# Variants of a minibinder against a Mammaliicoccus DUF1492 protein

The target was a DUF1492 domain-containing protein from Mammaliicoccus.

Target sequence: MYEHHEIFQMINDYSWMKETIKQDELLSKQVQGNSFLNMITLDKGNELKKMKQKVSYIDEHIELIEDLKDYWIIILKLENKTNKYIFKTMKISGETLYKRISNVIDMFIEHDKKLVQLE

Starting binder sequence: NRRRLERVLRRVMRRAIRFFTARGLSDEKRDTFLNYLEFKFNEIAFRRSENGEEDAPDADLYQQLAALVEALEAYELSQ

Every structure and every effect on binding described here came from computation rather than experiment.

## The helical face from target W16 to K54

Replacing two binder residues, R2F and L72V, was computed to be unfavorable. In the parent sequence, R2 on helix 1 lay against target W16, and L72 on helix 3 against target F36. The variant could not be placed reliably on the target, so the two effects could not be separated, and it was set aside.

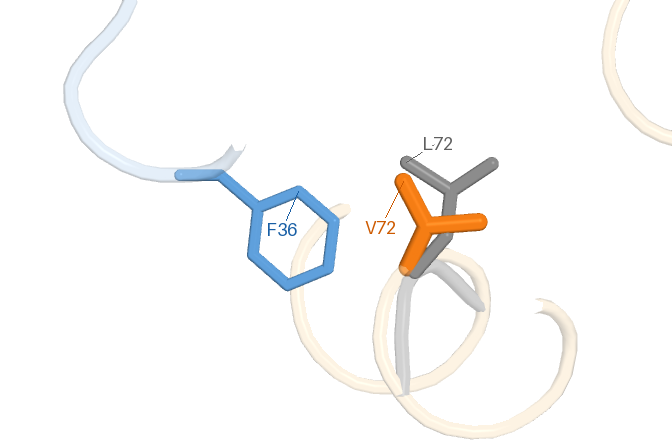
L72V overlaid on the parent pose beside target F36, with the old side chain in gray, the new one in orange and the target in blue. Only one of the repeated predictions is pictured each time, with dashes for its possible hydrogen bonds; the description keeps to bonds found in a majority of the models.

The single replacement Y36S, on binder helix 2, was predicted to destabilize the complex greatly and was not kept. The tyrosine had rested on target L27, I40 and T41. No dependable pose emerged with serine, which is probably too small and polar to cover this largely hydrophobic patch.

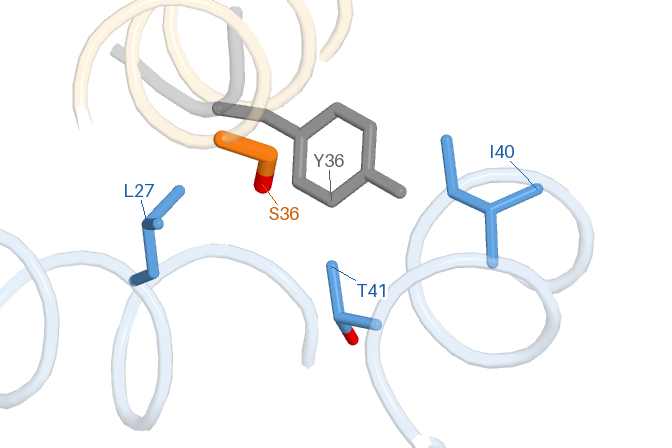
Y36S overlaid on the parent pose, with target L27, I40 and T41.

Y36R together with N42T gave a much poorer predicted binder, with no well-defined pose. Arginine would bring a charge to the same patch, while threonine might not reproduce the packing of binder N42 against target W16 and T20 or its hydrogen bond to T20. Neither was retained.

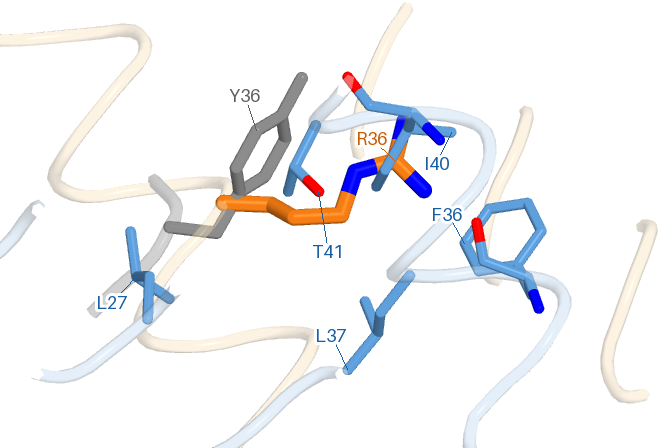
Y36R overlaid on the parent pose, near target L27, L37, I40 and T41.

The combination of F39S, E43Q, F46E and S49Q was predicted to be very harmful and was dropped. Binder F39 had covered target T20, D24 and L27, and binder F46 had sat among target W16, M17, E47, K50, M51 and K54. Loss of both rings was a plausible cause, although the variant's position was too uncertain to confirm it.

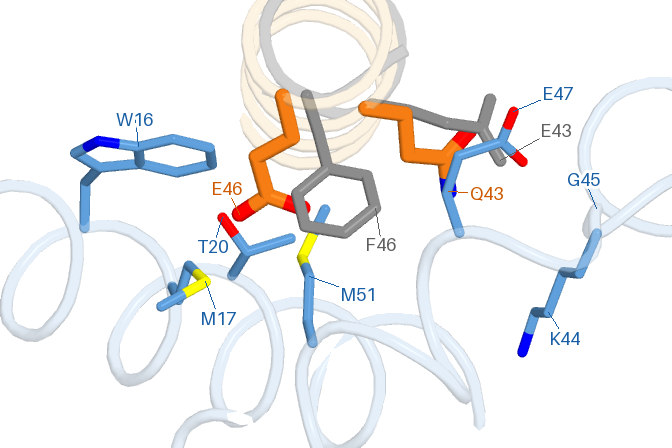
F46E and E43Q overlaid on the parent pose, with target W16, M17, E47 and M51.

K29Y with E43L was computed to be favorable, and this variant became the parent sequence. Binder Y29 packed against target N34, which the lysine had only grazed. Binder E43 had been close to the like-charged target E47, whereas leucine made light contact with target D43, K44, E47 and M51. Relief of repulsion and the added packing may both have contributed, outweighing a lost hydrogen bond from binder N35 to target Q30.

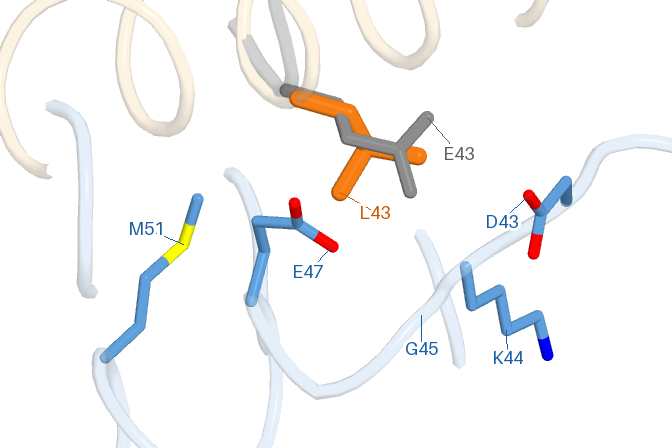
E43L beside target D43, K44, E47 and M51.

## Around target W16 and T20

N42L and F46V together were predicted to be harmless, but brought no gain and were not adopted. Both new side chains packed only against target W16, giving up the hydrogen bond to target T20 and the phenylalanine's wider contacts. The binder shifted, and new hydrogen bonds from its N35 to target K44 and its Y36 to target D43 may have compensated.

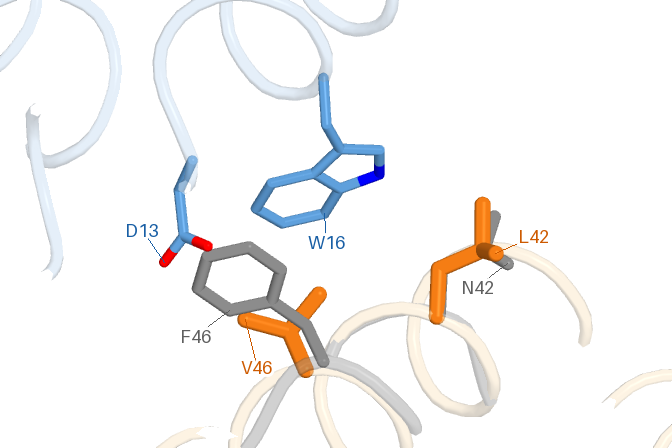
F46V and N42L near target D13 and W16, with the parent overlaid on the new pose.

A45V was predicted to stabilize the complex and was carried forward. The alanine, on binder helix 2, had made no consistent contact with the target, but valine reached target W16. Its extra methyl groups probably buried more of the indole ring.

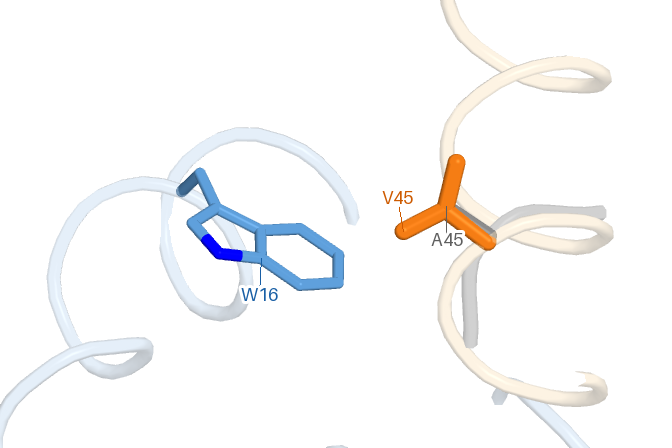
A45V beside target W16.

F39K was computed to be strongly unfavorable and was rejected. No reliable pose remained once the ring lying over target T20, D24 and L27 was removed. Although lysine could in principle pair with target D24, the result suggested that this site favored nonpolar packing over a complementary charge.

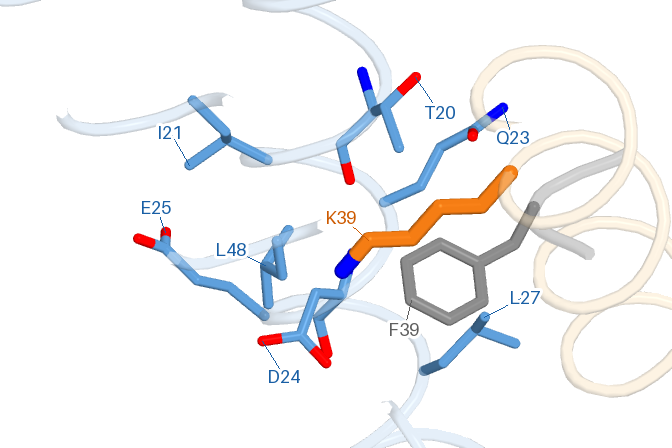
F39K overlaid on the parent pose, with target T20, Q23, D24 and L27.

A variant carrying F33L, F39E, F46Y and R47V was a far poorer predicted binder and was discarded. Glutamate at binder position 39 would face the like-charged target D24, and valine could not keep the salt bridge from binder R47 to target E47. Without a trustworthy pose, these possible costs could not be distinguished from those of the other two replacements.

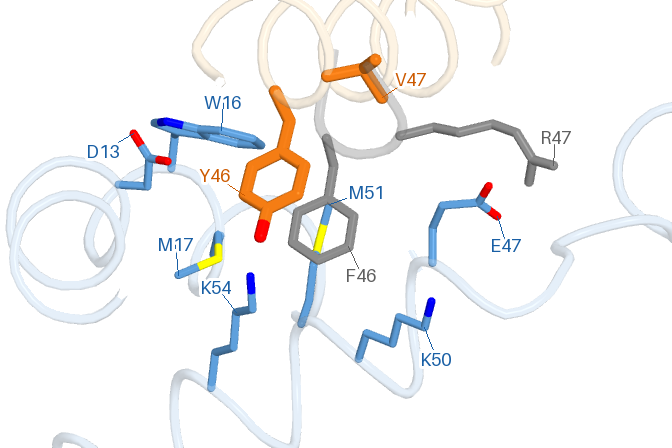
F46Y and R47V overlaid on the parent pose, with target W16, M17, E47, M51 and K54.

## Along binder helix 2 and onto helix 3

Y29V, N35K, L43M and E50D were jointly predicted to be harmful, leaving the parent sequence unchanged. Binder K35 packed against target L27, binder M43 against target D43, E47, L48 and M51, and binder D50 paired with target K50 as well as K54. However, valine only brushed target L37, where binder Y29 had come to rest, and binder T32 lost its packing against target Q30. These mixed changes did not clearly explain the outcome.

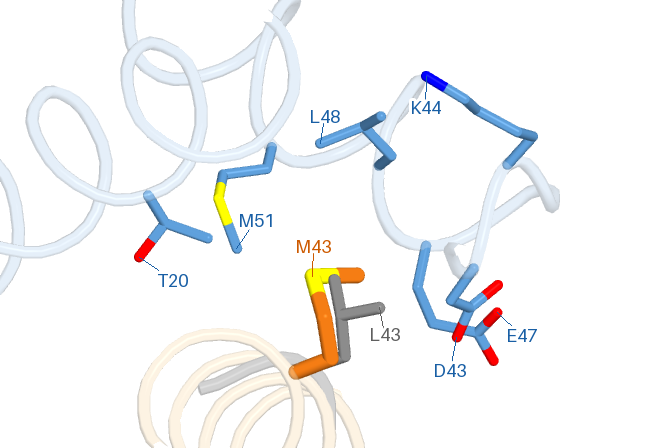
L43M among target D43, E47, L48 and M51.

The set E38D, F46D, S49Q and Y75I was predicted to destabilize the complex severely and was not pursued. In the parent, binder E38 and Y75 had formed hydrogen bonds to target Q23 and S35, respectively. The variant had no settled pose, but it may have suffered from losing these bonds or from placing an aspartate near target W16, M17 and the acidic E47.

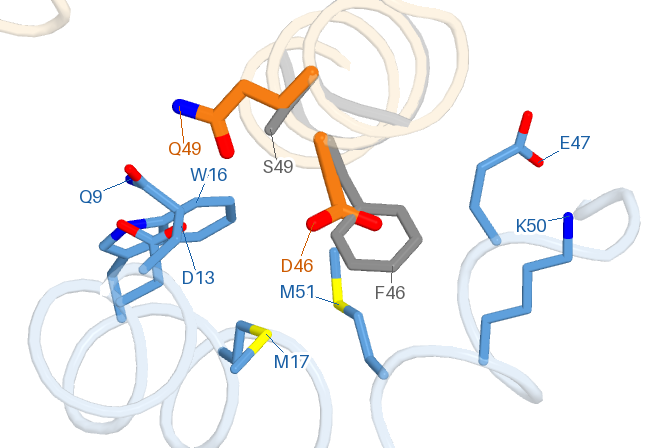
F46D and S49Q overlaid on the parent pose, with target Q9, W16, M17 and E47.

F33V with K40T was computed to be neutral, and the parent sequence was kept. Valine gave up the contacts of binder F33 with target F36, L37 and I40, while binder position 40 traded a glancing contact with target D43 for one with target L42. The ring thus appeared dispensable here, perhaps because binder Y36 picked up packing against target L37 and L42.

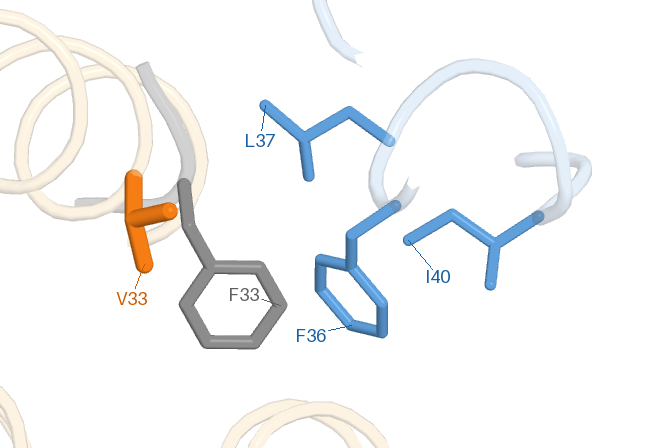
F33V with target F36, L37 and I40.

Pairing F39W with F46V produced a much poorer predicted binder, which was set aside. Tryptophan lay against target K44 and E47 instead of T20, D24 and L27, and valine retained only target W16. Because F46V had been tolerated alongside N42L, a poor fit of the larger ring was a likely contributor, although the backgrounds differed.

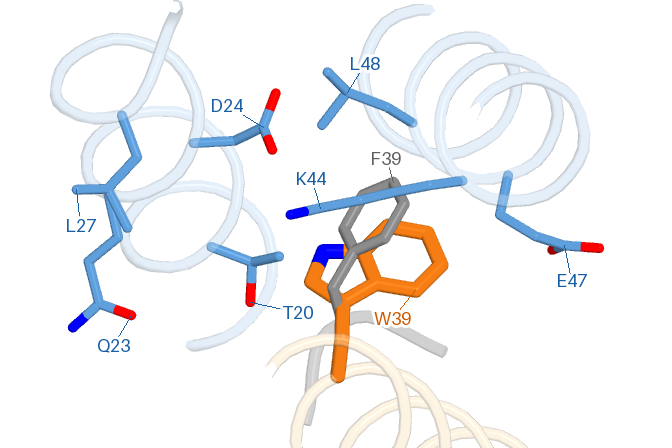
F39W with target T20, D24, L27, K44 and E47.

On its own, K40Q was predicted to be harmless, without a gain that would change the parent sequence. The lysine had only skimmed target D43, and glutamine did the same to target L42. As with threonine earlier, the result suggested that a positive charge at this binder position contributed little.

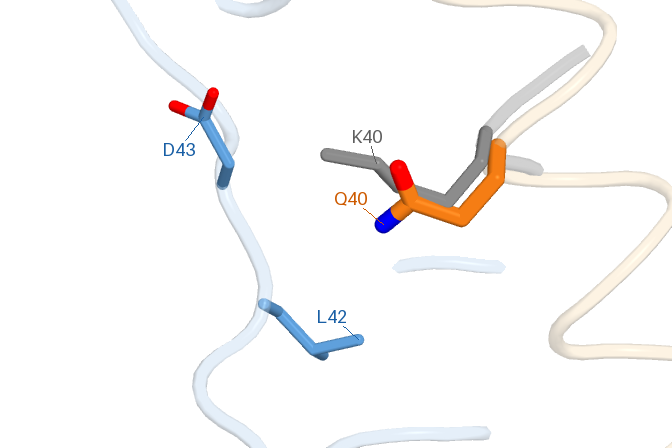
K40Q near target L42 and D43.

Introducing Y29V, F33L, Y36L and R47P was computed to be highly unfavorable, and none was kept. The variant, which had no clear pose, lacked the aromatic rings that had covered target L27, F36, L37, I40 and T41. Proline would also remove the salt bridge to target E47 and could distort binder helix 2, so the result said little about leucine at position 36 by itself.

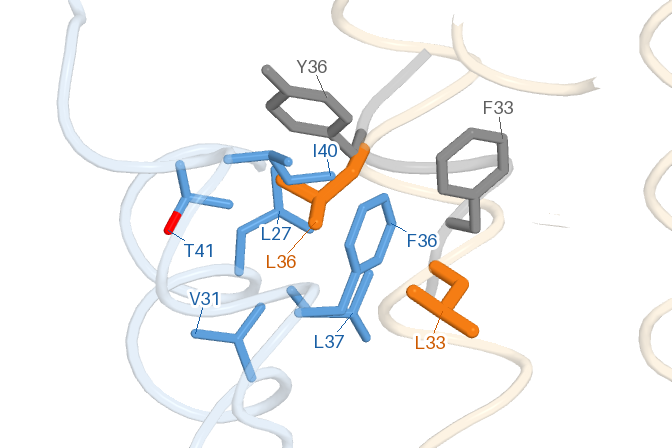
Y36L and F33L overlaid on the parent pose, with target L27, F36, L37 and I40.

F39R, L43Q, A71Y and Y75N were together predicted to be very harmful and were dropped. No pose could be assigned with confidence. A positive charge at binder position 39 might have been sufficient, given the result for F39K, but the two replacements on helix 3 could also have disturbed packing around target F36.

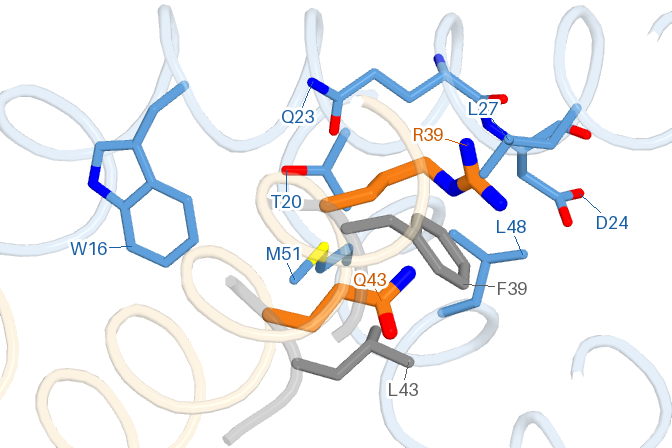
F39R and L43Q overlaid on the parent pose, with target T20, D24, L27 and M51.

## Target E47 and the patch from L27 to T41

R47H left the predicted stability of the complex about the same and was not adopted. Histidine still lay against target E47 and formed a hydrogen bond in place of the salt bridge. A polar partner therefore seemed adequate there, even without a full charge.

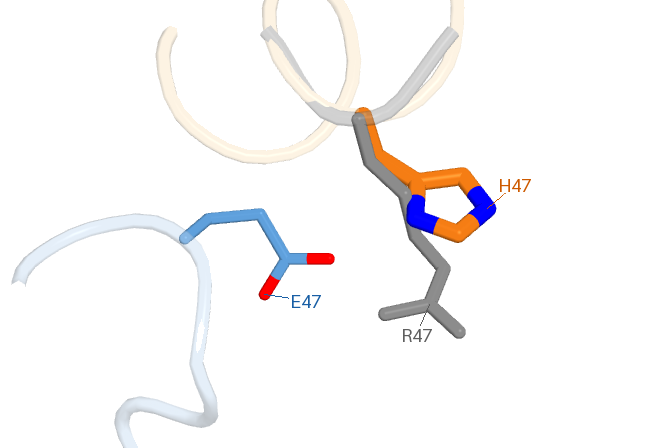
R47H beside target E47.

Y36F was computed to be neither favorable nor unfavorable, so the tyrosine stayed. Phenylalanine kept the packing against target L27 and I40, but lost that against target T41 and the hydrogen bond to the backbone of target I40. Taken with Y36S, this implied that nonpolar bulk mattered more than the hydroxyl group.

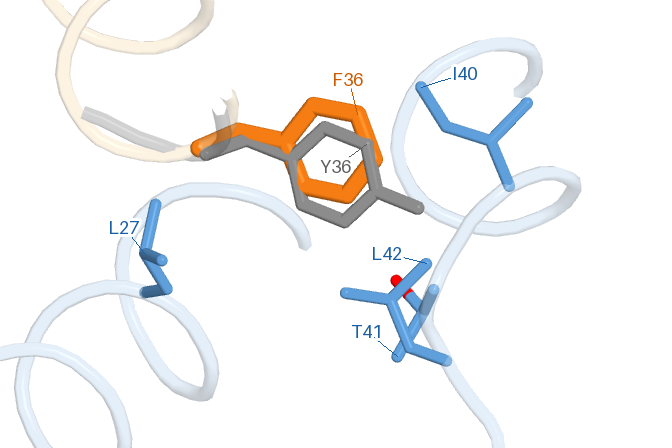
Y36F with target L27, I40, T41 and L42.

The variant with R2K, R3K, Y36I and Y75R was a better predicted binder and became the parent sequence. Binder I36 fitted against target L27, L37 and I40, as suits a branched hydrophobic residue. Binder K2 and R75 maintained contact with target W16 and F36, respectively, although the hydrogen bond to target S35 was lost, and binder K3 had no consistent partner. Nearby, binder F39 and L43 gained packing against target K44, and binder K40 formed a hydrogen bond to the backbone of target I40. No single replacement could be credited with the gain.

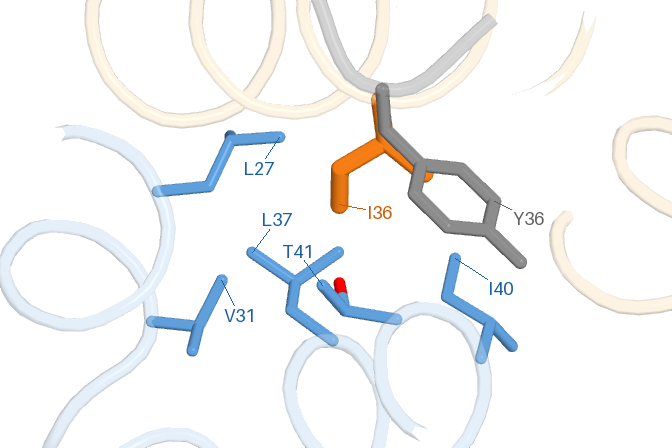
Y36I among target L27, V31, L37, I40 and T41.

## The interface as a whole

This last variant was the best overall and a far better predicted binder than the starting design, with a confidently modelled interface. It carried R2K, R3K, K29Y, Y36I, E43L, A45V and Y75R.

Final binder sequence: NKKRLERVLRRVMRRAIRFFTARGLSDEYRDTFLNILEFKFNLIVFRRSENGEEDAPDADLYQQLAALVEALEARELSQ

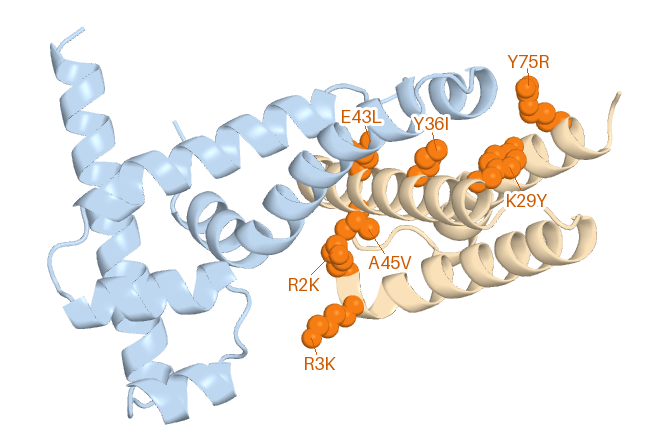
The whole final complex, with the target in pale blue, the binder in pale orange and the side chains that differ from the start as orange spheres.

The predictions favored a hydrophobic stripe along binder helix 2, with the clearest requirements at positions 36 and 39. Position 36 needed a sizeable, largely nonpolar side chain against target L27 and I40, and tyrosine, phenylalanine and isoleucine were all accommodated. Position 39 favored phenylalanine over target T20, D24 and L27, since every variant that replaced it fared far worse. Valine at binder position 45 added useful packing against target W16. Binder F46 made broad contacts beside it, although valine was tolerated there in one shifted pose. Binder Y29 and L43 were favored as a pair, the latter removing an acid next to target E47.

Around this stripe, the best model had hydrogen bonds from binder N35 to target Q30, from binder E38 to target Q23, and from binder N42 to target T20 and Q23. Binder R47 and E50 formed salt bridges with target E47 and K54, respectively, and binder A71, L72 and R75 covered target F36. Binder positions 33, 40 and 47 allowed some variation. The predictions argued against a small polar residue at binder position 36 and a charge at 39. More tentatively, because the evidence came from combined replacements, they also argued against arginine at 36, tryptophan at 39, acids at 43 or 46, and proline within helix 2.